An arginine projects from a helix of this target, a DUF4333 domain-containing protein from Parafrankia, near a strand that carries both acidic and basic side chains. The binder is a nanobody directed at that helix and strand. All structures and binding effects here are computed estimates that only experiments could confirm.

Target sequence: MASVSACSGSVSIGGPDAVAEPELEQRVATALAEQMNQPVPNIDCPGNLAAEVDASIQCVLSVTGDTTRYPVDVRVTSVNGDDDVRFSAQVGTTPLPTDG

Starting nanobody: QVQLVESGGGLVQAGGSLRLSCAASGSISSFSSMGWYRQAPGKQRELVAVILRSGTTIYADSVEGRSTISSDNAKNTVYLQLSSLKPEDTAVYYCNADKILNRRTLEIESYWGQGTQVTVSS

A model of the two together, with the target as the first chain:
Amino acid sequence: MASVSACSGSVSIGGPDAVAEPELEQRVATALAEQMNQPVPNIDCPGNLAAEVDASIQCVLSVTGDTTRYPVDVRVTSVNGDDDVRFSAQVGTTPLPTDG
Amino acid sequence: QVQLVESGGGLVQAGGSLRLSCAASGSISSFSSMGWYRQAPGKQRELVAVILRSGTTIYADSVEGRSTISSDNAKNTVYLQLSSLKPEDTAVYYCNADKILNRRTLEIESYWGQGTQVTVSS
Repeated sequence: MASVSACSGSVSIGGPDAVAEPELEQRVATALAEQMNQPVPNIDCPGNLAAEVDASIQCVLSVTGDTTRYPVDVRVTSVNGDDDVRFSAQVGTTPLPTDG
Repeated sequence: QVQLVESGGGLVQAGGSLRLSCAASGSISSFSSMGWYRQAPGKQRELVAVILRSGTTIYADSVEGRSTISSDNAKNTVYLQLSSLKPEDTAVYYCNADKILNRRTLEIESYWGQGTQVTVSS
């Protein structure tokens, strides 16, 4: 009870958190812009990313003025502490299909 | 490990101003970005402002024109100046820093402060 209870309400709330979709999109976009030394791209992710090692999601990269869309594979590489989540982002070399 | 410590929060009247500070335990030039997020009760954490290593700044629409983010590399500190404060700006404000760790893949590590409460009375 002691390990769980007195301070435990906060512990249970902090456990299985995820990176919220809008936050994930912003942080992936800014990191890619910094890595590529390019303007901040549009990143559209389909949902939250679970804060668990090897949790993954595929987001979509696009830039204004370019109809080509690229997949971005995001994967959690480590979880240490409350908000200490590391993730990788890999932009695919094969663009996503369009109508034709 | 990097520690981020926020200060400058408090109670302020609507229309007032606050300056938030975020002091880092290491060199802030090593981060790809630093910025501020906020979370009001019952809401998800949302961006307020971020400054990239390049100097590029990004502001949420809700604070555009009323906020300025800046950095002082010599003091390893990032500042957020908020003005024309509104009751809807009431939230816990968190400092964030992102660091690119891996050259083979884009691996990103995030650091967060403990938060500072900003309360805007009407």

Numbering runs sequentially along each chain, without an antibody scheme. Every substitution is in the binder, and each round is compared with the running best, initially the starting nanobody.

What does R104G+E109R do in CDR3? Prediction: the score is essentially unchanged. Binder position 104 only grazes the target with either residue. At 109, glutamate forms a salt bridge with target R86 but sits near the like-charged D84; arginine reverses this, pairing with D84 while lying close to R86. Binder E107 also stops packing against target T77. Neither substitution is kept.

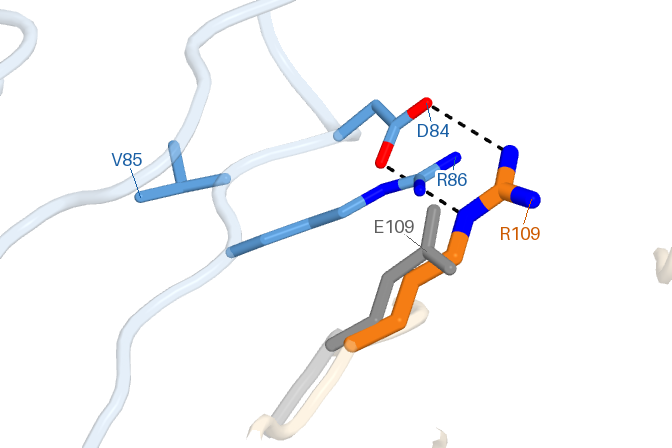
E109R beside target D84, V85 and R86, with the old side chain gray, the new one orange and target residues blue. In every panel, a dashed line is a polar contact in that particular model; the text goes by what most predictions agree on, which may be fewer bonds.

How does I108F, also in CDR3, fare? Prediction: the modelled interaction holds level. Isoleucine rests on target A31 and F87 and makes a backbone hydrogen bond with F87. The larger ring preserves all this and reaches target R27 and V28, yet the extra contact brings no clear gain, so it is not adopted.

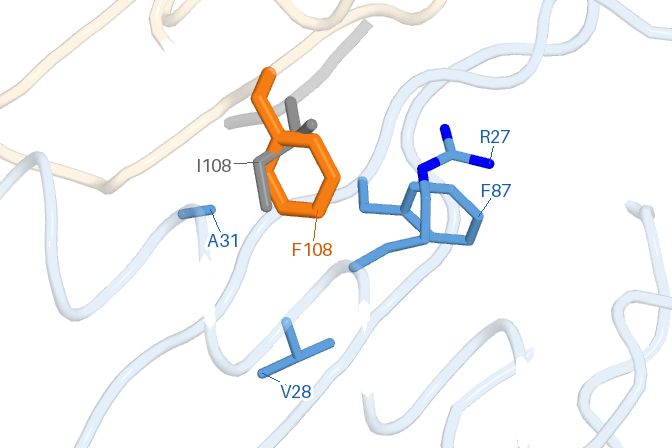
I108F with target R27, V28, A31 and F87.

What follows from S54N in CDR2? Prediction: by the score, it is a draw. Serine has a backbone hydrogen bond to target E34, whereas asparagine makes no lasting contact. Binder R53 now packs against E34, which may compensate. The running best stands.

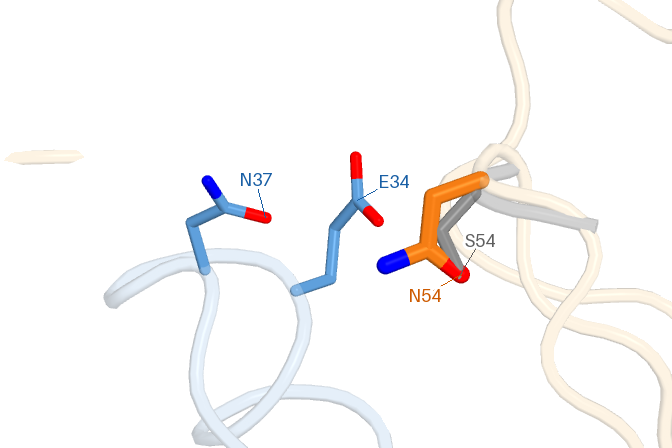
S54N near target E34 and N37.

What happens with L52K in CDR2? Prediction: the modelled interaction gets weaker. Leucine lies against T30 on the target helix, and with lysine no reliable pose emerges. A charge may be unwelcome in this packing position, though there is no dependable structure to show it. Leucine stays.

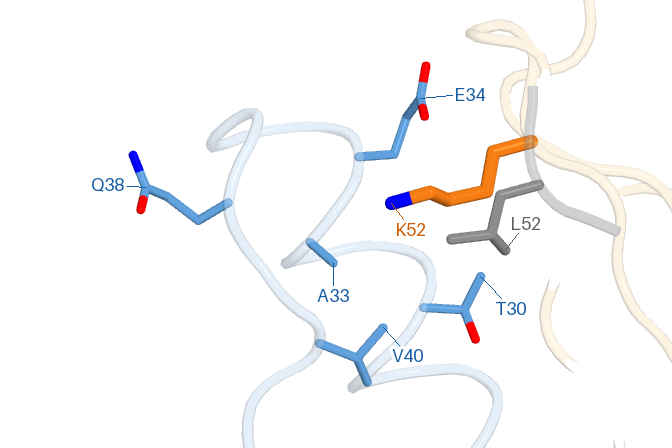
L52K with target T30, A33, E34, Q38 and V40.

Does S110N in CDR3 alter the result? Prediction: not appreciably. Both polar side chains hydrogen-bond to target R27, the helix arginine. Asparagine also packs against it, to no evident benefit, and serine remains.

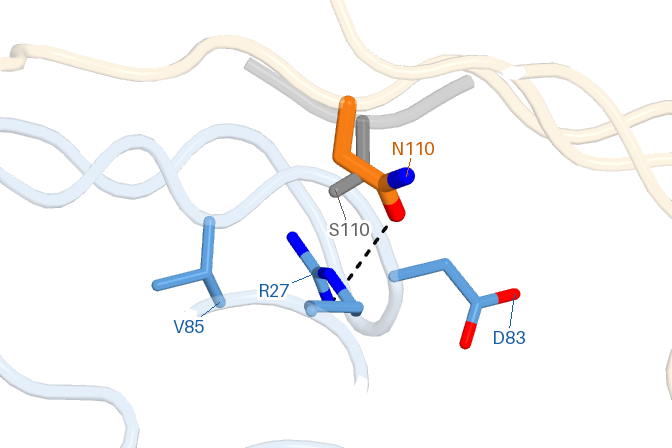
S110N with target R27, D83 and V85.

Where does E107K in CDR3 lead? Prediction: the variant is inferior by the score. Glutamate hydrogen-bonds to and packs against target T77, while the lysine variant cannot be placed with confidence. A positive charge near target R86 is one possible cause. The substitution is dropped.

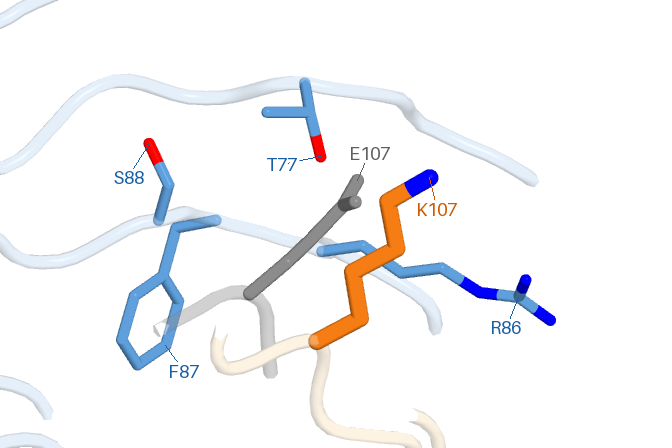
E107K with target T77, R86, F87 and S88.

What does E109R do alone? Prediction: the modelled interaction gets stronger. Arginine again trades the salt bridge with target R86 for one with D84, and packs against both. Binder S110 gains a backbone hydrogen bond with target V85, while binder E107 loses its packing on T77. Pairing with the aspartate seems the more useful arrangement, and R104G apparently cancelled that benefit in the first round. E109R enters the running best.

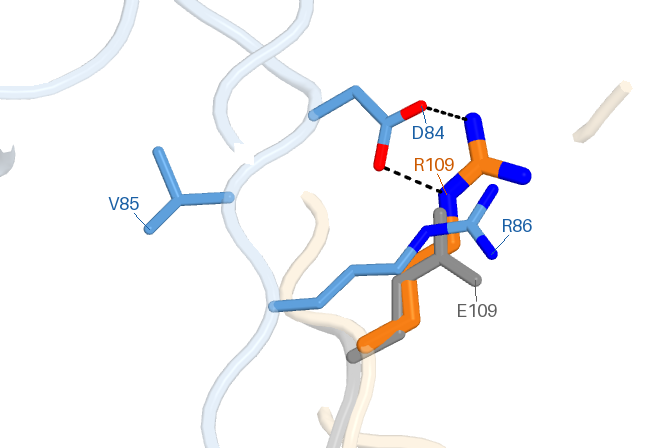
E109R with target D84, V85 and R86.

How does R103P in CDR3 compare? Prediction: it scores as inferior. Arginine hydrogen-bonds to the backbone of target E34 and Q35 and packs on Q35. Proline retains only a bond from its own backbone to Q35, and binder I100 loses contact with E34. It probably lacks the reach and hydrogen-bond donors to engage this end of the helix, and R103 stays.

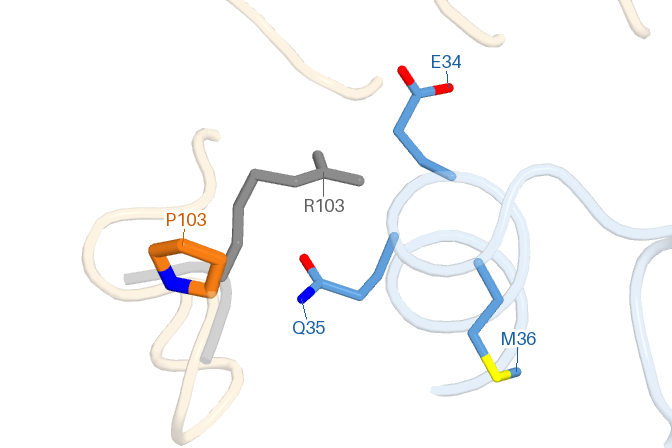
R103P with target E34, Q35 and M36.

What does I108F do with binder R109 in place? Prediction: the design is far superior by the score. The ring adds target V28 to the contacts with A31 and F87 and keeps the backbone bond to F87, although binder S110 loses its bond to target V85. Phenylalanine plausibly fills the hydrophobic space between helix and strand more fully. Similar contacts brought no gain earlier, so the benefit appears to depend on R109, for reasons the contacts leave open. I108F is carried forward.

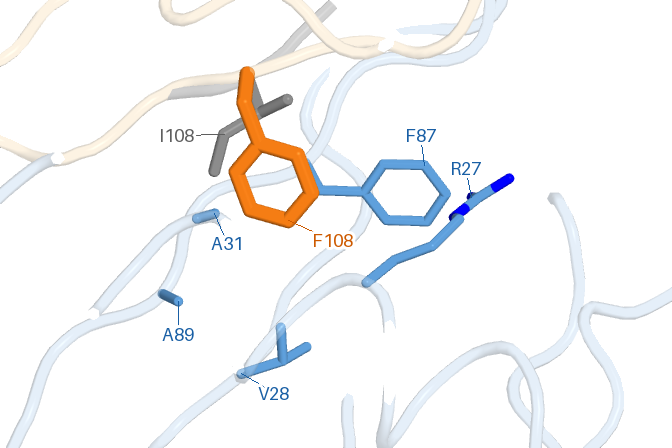
I108F with target R27, V28, A31, F87 and A89.

What is the effect of S33D in CDR1? Prediction: the modelled interaction is much the same. Serine just brushes target T30, and aspartate forms a hydrogen bond with it. The cost of taking a carboxylate out of water may offset that bond. Serine is retained.

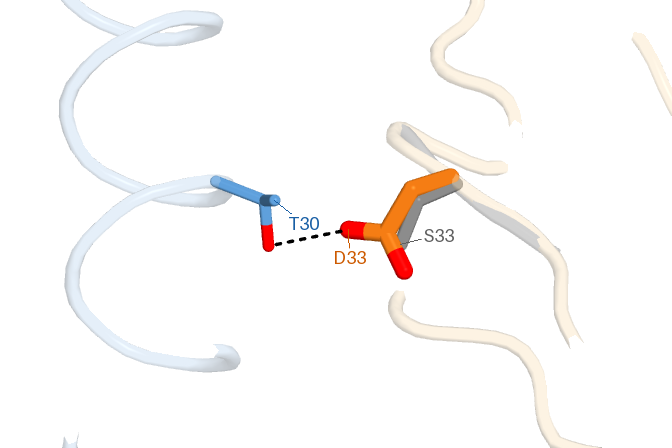
S33D beside target T30.

How does R53F in CDR2 turn out? Prediction: a weaker modelled interaction. In the running best, arginine forms a salt bridge with target E34, which the uncharged ring scarcely reaches. Binder L52 and S54 pick up contacts with E34, and binder I100 with target Q35, but these apparently cannot replace the charge pair. R53 stays.

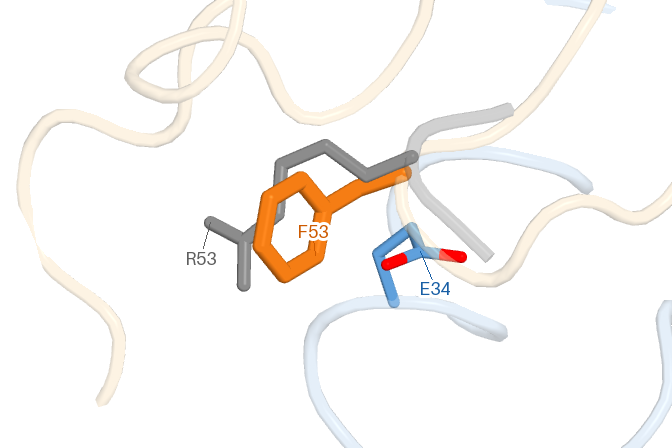
R53F beside target E34.

What comes of V50N+E107V, in CDR2 and CDR3? Prediction: the pair is superior by the score. Position 50 skims target Q26 before and after, with asparagine also brushing T30. Valine at 107 gives up the hydrogen bond to target T77 and only lightly meets T77, F87 and S88. Elsewhere, binder F108 gains packing on target R27, and binder Q44 loses it on target A20. These shifts do not clearly explain the gain, and neither substitution can be credited alone. Both are kept.

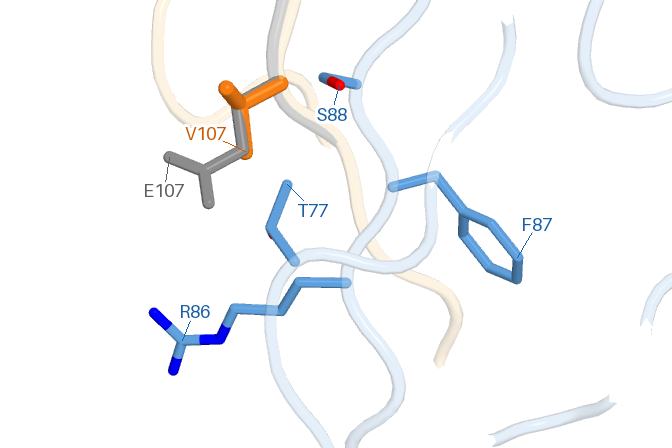
E107V with target T77, R86, F87 and S88.

Does D98E in CDR3 matter? Prediction: yes, the modelled interaction gets stronger. Either acid forms a salt bridge with target R27, but glutamate also packs against it. The extra methylene probably allows a closer fit while preserving the charge pair. D98E joins the running best.

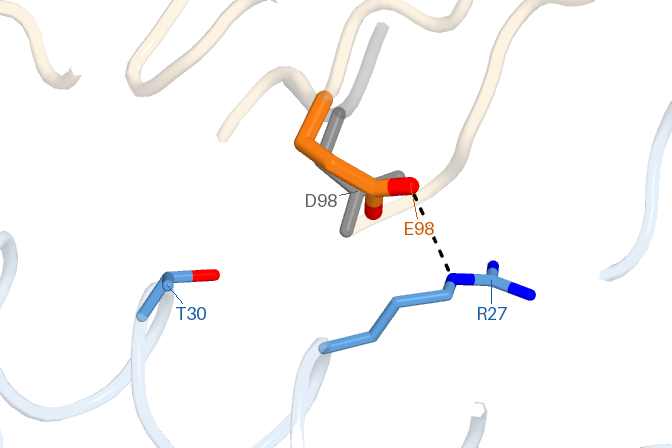
D98E with target R27 and T30.

What results from T56I+E98V, in CDR2 and CDR3? Prediction: the modelled interaction gets much weaker. Binder T56 has no persistent target contact, whereas E98 pairs with and packs on target R27. The variant yields no trustworthy pose. Losing that salt bridge is the likelier cause, but T56I may contribute, and both are discarded.

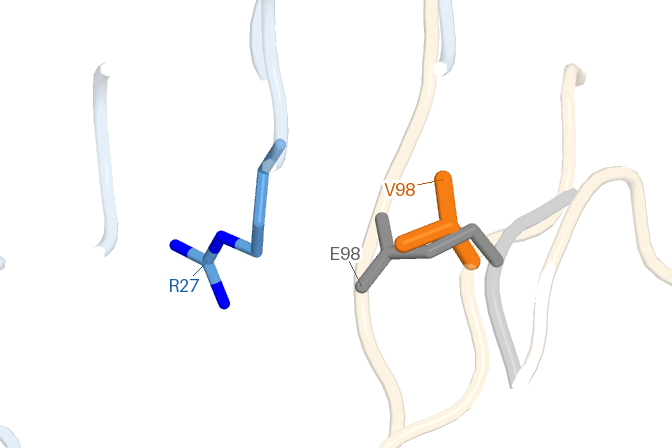
E98V beside target R27.

How does L52Y in CDR2 perform? Prediction: by the score, it is far inferior. Leucine's contact with target T30 gives way to a complex too uncertain to interpret. The rigid, bulky ring may not fit against the helix here. Leucine is retained.

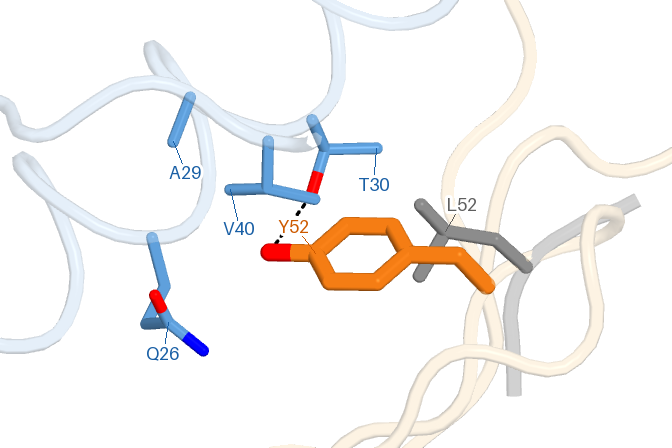
L52Y with target Q26, A29, T30 and V40.

And L52M at the same position? Prediction: there is little to choose between them. Methionine keeps the packing on target T30 and extends to V40, which binder I58 now contacts too. Taken with lysine and tyrosine, this suggests that the position suits a nonpolar, non-aromatic chain of moderate size. The running best is unchanged.

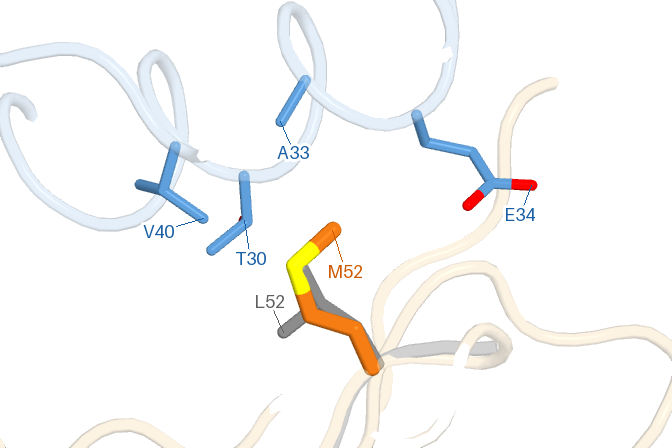
L52M with target T30, A33, E34 and V40.

What does F108L do in CDR3? Prediction: the modelled interaction becomes far weaker. Leucine holds on to target A31 and F87, backbone bond included, but misses R27 and V28. Binder R103 also loses its salt bridge with target E34, and binder R104 its backbone bond to target Q35, while binder I58 gains contact with target V40. The smaller side chain probably underfills the space and unsettles the loop, so F108 stays.

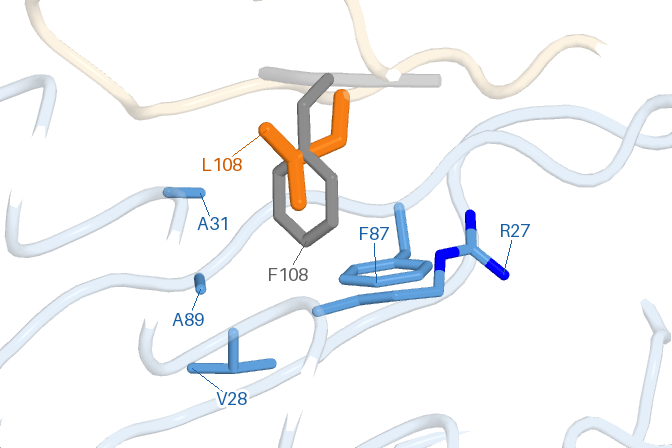
F108L with target R27, V28, A31, F87 and A89.

The overall best carries V50N+D98E+E107V+I108F+E109R. It is far superior to the start by the score, and its predicted interface is confident.

Final nanobody: QVQLVESGGGLVQAGGSLRLSCAASGSISSFSSMGWYRQAPGKQRELVANILRSGTTIYADSVEGRSTISSDNAKNTVYLQLSSLKPEDTAVYYCNAEKILNRRTLVFRSYWGQGTQVTVSS

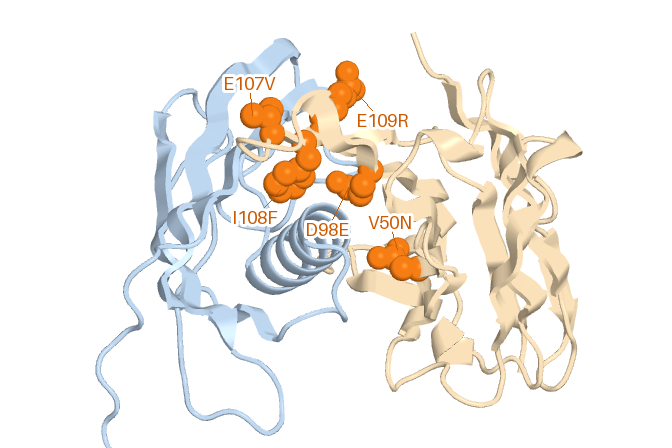
The final complex, with the target pale blue, the binder pale orange and side chains that differ from the start as orange spheres.

For this target, the predictions favor a CDR3 that lies between helix and strand, with binder positions 106 and 108 making backbone bonds to target A89 and F87. They favor phenylalanine at 108, against target R27, V28, A31 and F87, together with arginine at 109 to pair with target D84. Target R27 is best met by glutamate at binder 98, with a small polar partner at 110. Around target E34 and Q35, arginines at binder 53 and 103 are preferred, and target T30 suits leucine or methionine at binder 52. Framework residues Y37, R45 and W112 contact target E23, though they were never varied.

The predictions argue against lysine or tyrosine at binder 52, lysine at 107, phenylalanine at 53, proline at 103, leucine at 108 and, with less certainty, removing the acid at 98. An added contact, as at binder 33 or 110, does not by itself bring a predicted gain.